# A helical minibinder against a Spirochaetales RWD domain-containing protein

Target, an RWD domain-containing protein from Spirochaetales: MKVVELQNIMREEGHIFYLRKYTCDAVLELPTSECTVKISFSIETSPFGQKKIEVIFPQQINYPLLPVKKALIEFILKEEEEGRLPC

Starting design, a 75-residue minibinder: SQEEIERLKRLRREYISHLKRYRRMYQQAIEMLEAGEGDAEFLRRPIRNAIRMILAIEREIVRVSRLIIEAEAQN

The site on the target comprises a loop bearing H15, I16, F17 and Y18, a second loop bearing P47 and F48, and neighbouring strands that display K21, E44, K52 and E54. The binder's first helix forms salt bridges from E14 to target K21 and from R21 to target E44. Its second helix spans the loops, with M53 resting on target F17, Y18, S46 and P47.

All structures and effects described here are computed, and none has been confirmed by experiment. Each design is compared with the template, the best sequence up to that point. Mutations always refer to the binder.

## The centre of the site and the H15–Y18 loop

Under the H18Q and Y22I variant, interaction with the target is predicted to be essentially unaffected. On the first helix, Q18 keeps the contact with target L19 but gives up E44. I22 only grazes target P47, whereas the tyrosine lay against Y18 and P47 and hydrogen-bonded to E44. That bond therefore seems dispensable here. The template stays.

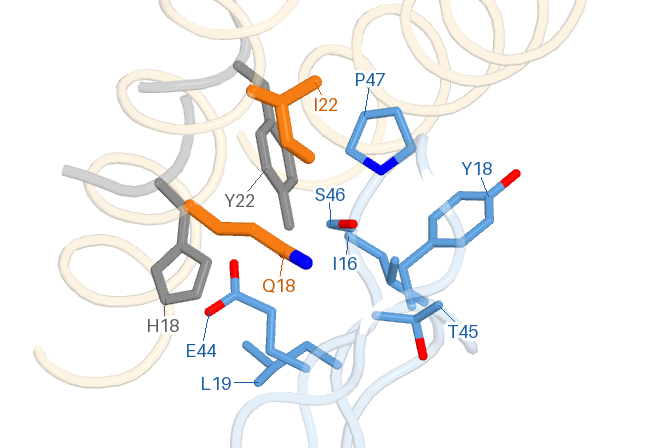
H18Q and Y22I near target Y18, L19, E44 and P47, with old side chains in gray, new ones in orange and target residues in blue. Dashes in these pictures mark polar contacts in a single prediction; the text counts only contacts that most of the models share.

For the Y15D and G38D variant, the predicted strength of binding shrinks, and the mutations are dropped. Binder Y15 covered target I16, while G38 lies in a loop with no regular target contact. The variant cannot be placed reliably. A carboxylate is a poor partner for isoleucine, but losing a flexible loop glycine could also matter.

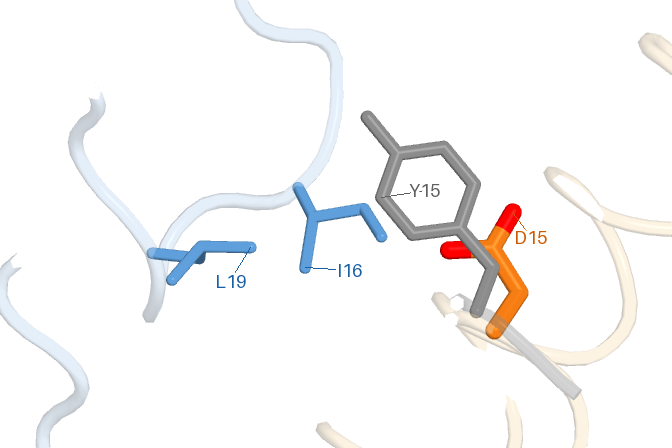
Y15D beside target I16 and L19.

The R45Q and A56S substitutions are about neutral with respect to predicted affinity, so neither is kept. Both lie on the second helix. Position 45 makes no lasting contact in either form, and serine at 56 sits against target F17 just as alanine did, its hydroxyl finding no partner on the target.

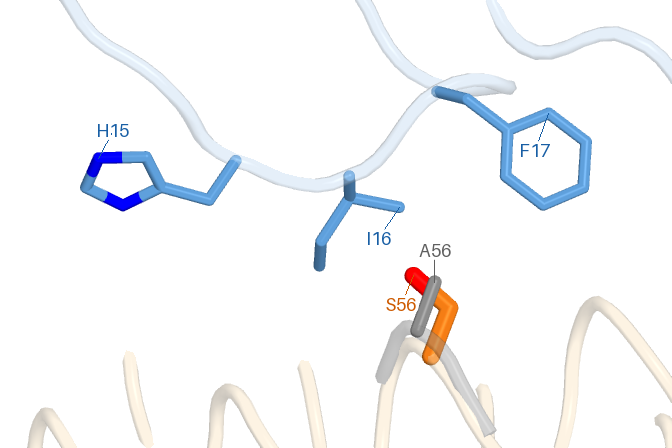
A56S beside target H15, I16 and F17.

Binding-wise, the Y22V and A56N variant is predicted to be improved, and it becomes the template. V22 keeps a contact with target Y18 while giving up P47 and the hydrogen bond to E44. N56 packs against target I16 and F17 and hydrogen-bonds to the backbone of H15 and F17. An amide suits a loop with exposed peptide groups, which plausibly explains the gain, although the valine may contribute.

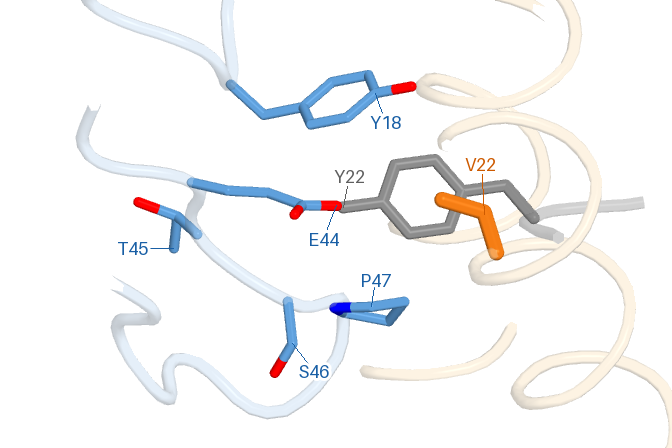
Y22V near target Y18, E44 and P47.

## The P47–F48 loop

With F42Y, P46V and L67M installed, the design is expected to be a superior binder, and all three are carried forward. In the template, binder F42 has no stable hold on the target; Y42 rests on target F48 and hydrogen-bonds to its backbone. V46 covers target P47 and F48 as proline did, and may allow a more regular helix. Position 67 remains out of contact. The new tyrosine bond is an attractive explanation, though binder N49 loses its own bond to the backbone of target P47.

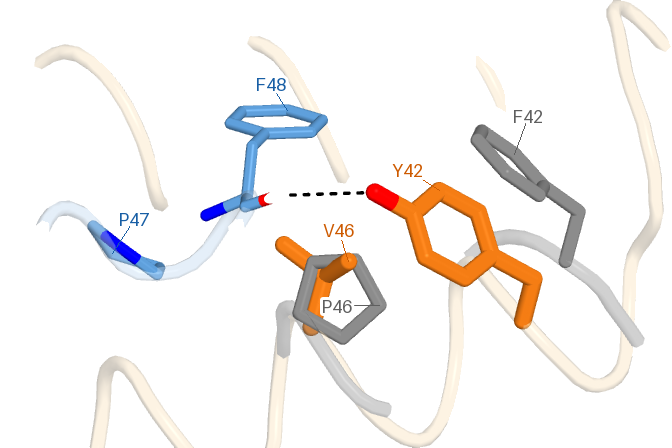
P46V and F42Y against target P47 and F48.

Under the R21W and V46Y variant, interaction with the target is predicted to be strongly disfavoured, and the template stands. No dependable pose emerges. Tryptophan cannot reproduce the salt bridge from binder R21 to target E44, and tyrosine may be too large for the space valine fills against target P47 and F48. Either could be responsible.

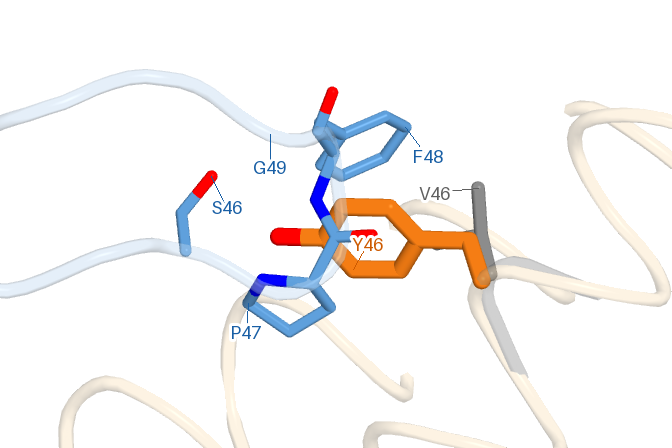
V46Y, laid onto the earlier design's pose, near target S46, P47 and F48.

For the M25F and I57N variant, the predicted strength of binding grows, making this the new template. F25, on the first helix, meets the same target residues as methionine, S46, P47 and F48, but offers a flat, rigid face of the kind that suits proline and aromatic rings. On the second helix, N57 preserves the contact with target I16 and adds a hydrogen bond to target Y18. Both changes could help.

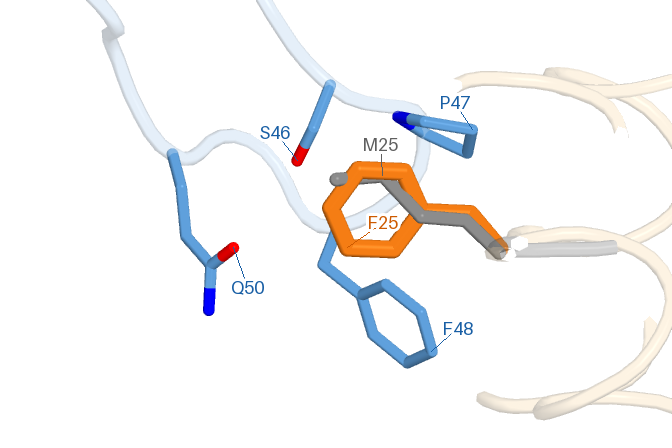
M25F against target S46, P47 and F48.

## The charged strands and the periphery

The S17R and R59M substitutions enhance predicted affinity for the target, and both join the template. Binder S17 had no regular partner, but the longer arginine reaches target E54 and forms a salt bridge. Position 59 stays clear of the target before and after, so the added ion pair is the likelier cause.

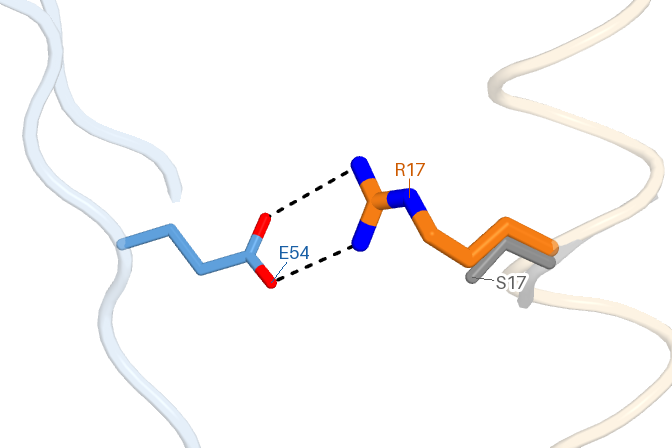
S17R with target E54.

Binding-wise, the R21Q and E60L variant is predicted to be severely impaired and is set aside. Binder R21 lay along target E44 and K52, pairing with the former despite the like charge of the latter; glutamine scarcely reaches E44. L60 keeps target H15 but loses I16. The salt bridge from binder R17 to target E54 also disappears, as does the hydrogen bond from binder H18 to target E44, suggesting that this polar network loosens as a unit.

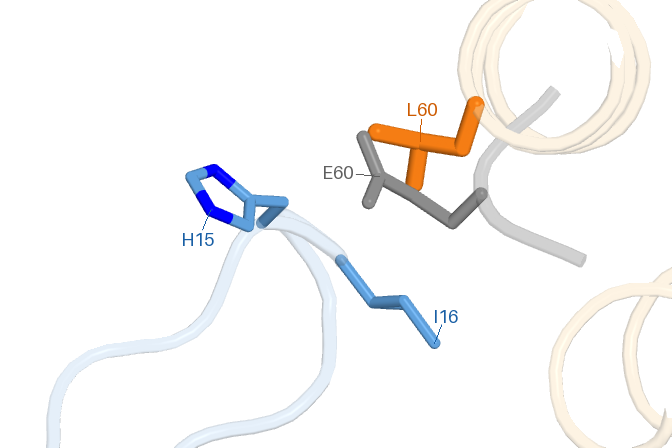
E60L beside target H15 and I16.

With V22Y and F25M installed, the design is expected to be a far inferior binder, and the template is retained. V22 touched target Y18 and F25 covered target S46, P47 and F48, but the variant has no trustworthy pose. Both mutations restore residues that made good contacts in the starting design, so their suitability apparently depends on the surrounding sequence.

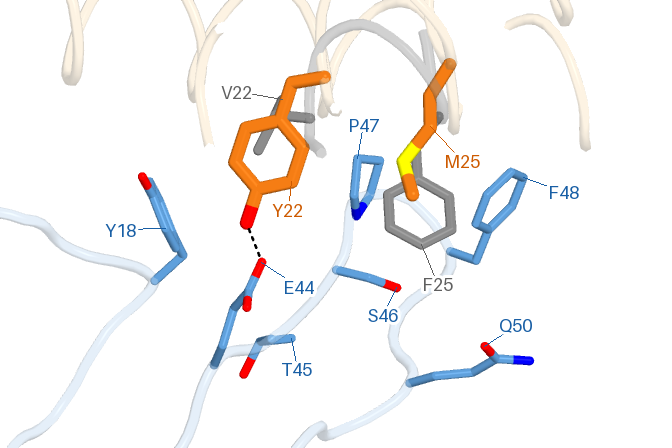
F25M and V22Y near target Y18, E44, P47 and F48.

Under the K20N, V62A and S65E variant, interaction with the target is predicted to be disfavoured, and none of the three is adopted. These helical positions have no consistent contact with the target before or after, so contacts do not explain the loss. An effect on the binder's fold or overall charge is possible.

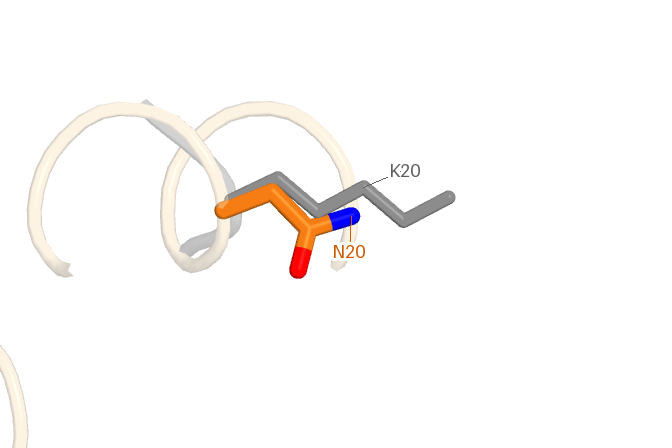
K20N, with no target residue close enough to be drawn.

## The helices across both loops

For the F25Y and R63S variant, the predicted strength of binding persists at about the same level, and the template is unchanged. Y25 keeps the phenylalanine's contacts with target S46, P47 and F48, while S63 loses the arginine's contact with target H15. Unless the effects cancel, position 25 tolerates a hydroxyl on its ring and R63 contributes little.

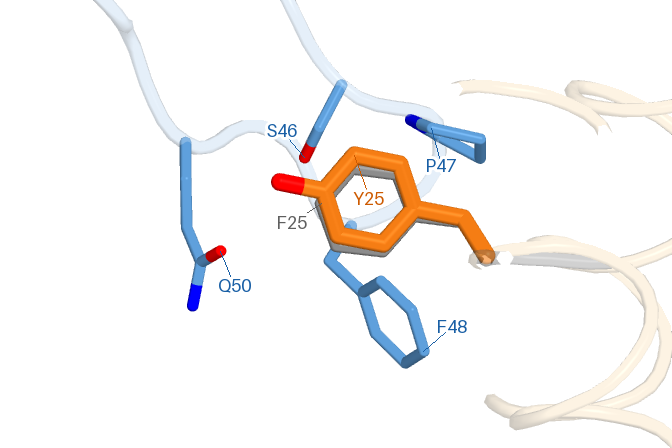
F25Y against target S46, P47 and F48.

The F25L and N56H substitutions sharply reduce predicted affinity for the target and are discarded. L25 still meets target P47 and F48 but no longer S46. H56 packs against target I16 and F17 and keeps the hydrogen bond to the H15 backbone, but loses the one to F17. Poorer coverage of one loop, poorer bonding to the other, or both may underlie the decline.

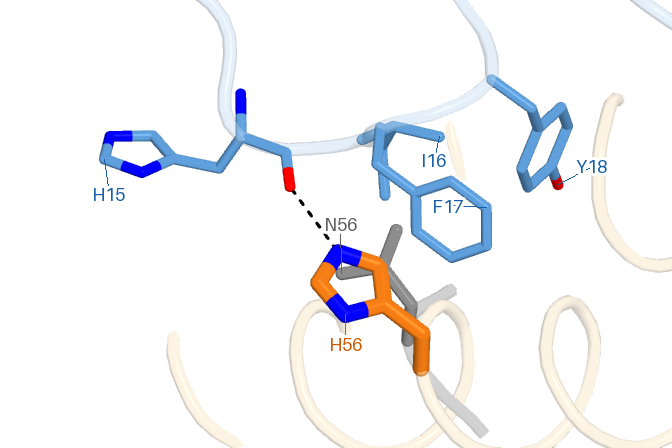
N56H beside target H15, I16, F17 and Y18.

Binding-wise, the Y15L and R45K variant is predicted to be improved, and it takes over as the template. Leucine replaces tyrosine against target I16, an aliphatic match, while K45 remains out of contact. Binder L11, H18 and V22 gain contacts with target H15, I16 and P47, respectively, although binder N56 and R63 lose theirs with target H15. The smaller residue at 15 may let the first helix settle closer.

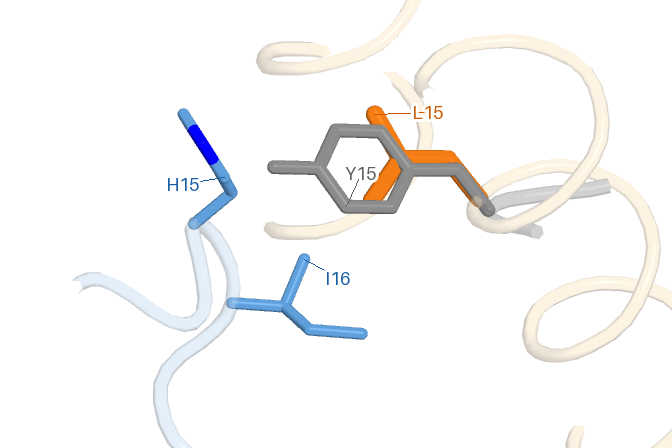
Y15L beside target H15 and I16.

With F25M and N57I installed, the design is expected to be a much inferior binder, so the template holds. The mutations remove the ring lying over target S46, P47 and F48 and the amide bonded to target Y18, and no reliable pose is found. This reverses an earlier favourable pair and supports its value without separating the two contributions.

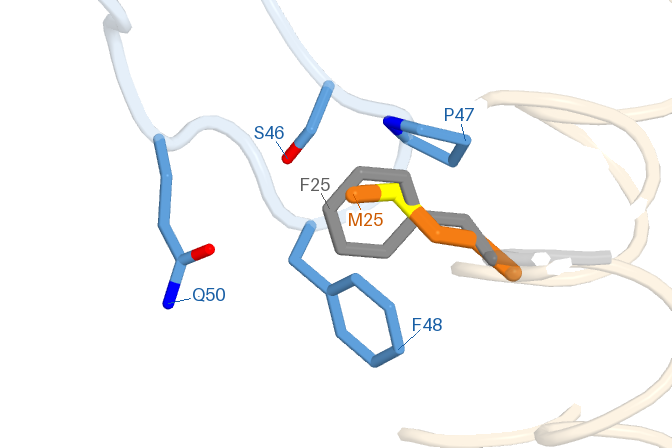
F25M near target S46, P47 and F48.

Under the L11N and R21F variant, interaction with the target is predicted to be heavily disfavoured, and neither mutation is kept. N11 leaves target H15 and only brushes target K21. F21 packs against target E44, S46 and K52 but cannot form a salt bridge, and binder H18 loses target I16. Packing seems a poor replacement for charge pairing here, though the lost leucine contact may share the blame.

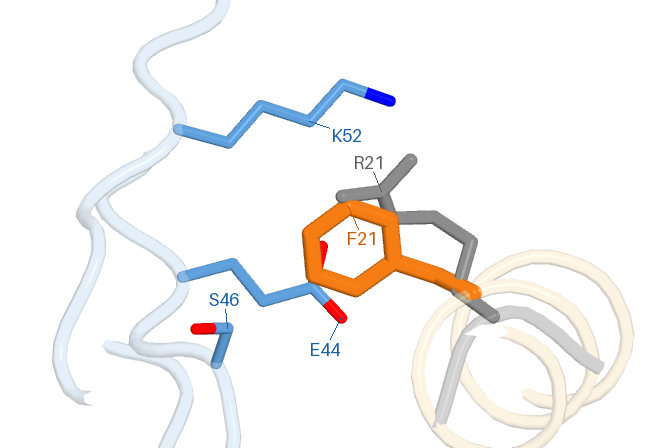
R21F against target E44, S46 and K52.

For the V46F and E60Y variant, the predicted strength of binding shrinks greatly, leaving the template in place. Aromatic rings replace the valine against target P47 and F48 and the glutamate against target H15 and I16, and the complex cannot be modelled with confidence. Crowding at 46 would fit the earlier result with tyrosine there, but position 60 may matter as much.

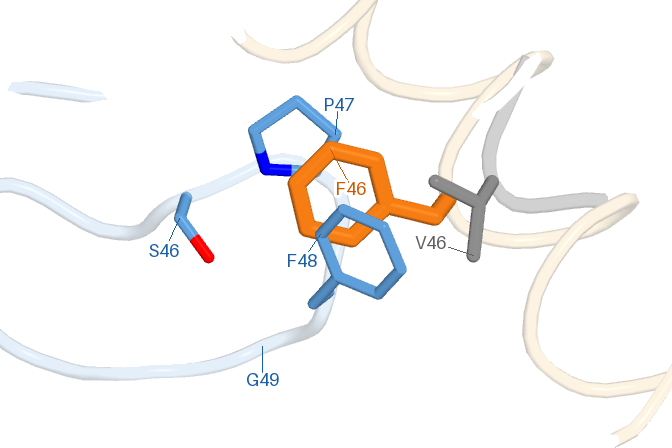
V46F, laid onto the earlier design's pose, near target S46, P47 and F48.

## What the site asks of a binder

The best design is the template that incorporates Y15L and R45K: SQEEIERLKRLRRELIRHLKRVRRFYQQAIEMLEAGEGDAEYLRKVIRNAIRMILNNEMEIVRVSRMIIEAEAQN

It also carries S17R, Y22V, M25F, F42Y, P46V, A56N, I57N, R59M and L67M. It is predicted to bind far better than the starting design, and its interface is modelled with confidence.

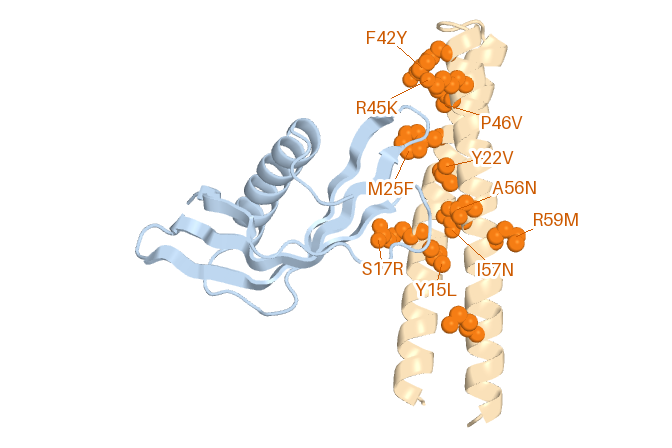
The whole final complex, with the target in pale blue, the binder in pale orange and side chains that differ from the start as orange spheres.

Because mutations arrive in groups, preferences at individual positions are inferences. Around target P47 and F48, the predictions favour an aromatic ring at binder position 25, a compact valine at 46 and a tyrosine at 42 that bonds to the target backbone. Binder V22 and M53 add nonpolar packing, with M53 spanning both loops.

Along the target's H15–Y18 loop, they favour leucines at binder positions 11 and 15, asparagine at 56 for the backbone of target F17, asparagine at 57 for target Y18, and retention of binder E60. On the strands, they favour complementary charges: binder E14 with target K21, R17 with target E54, and R21 with target E44.

The predictions argue against uncharged replacements at binder position 21, large rings at 46, hydrophobic replacements at 60, aspartate at 15, and giving up the ring at 25 once the interface has formed around it.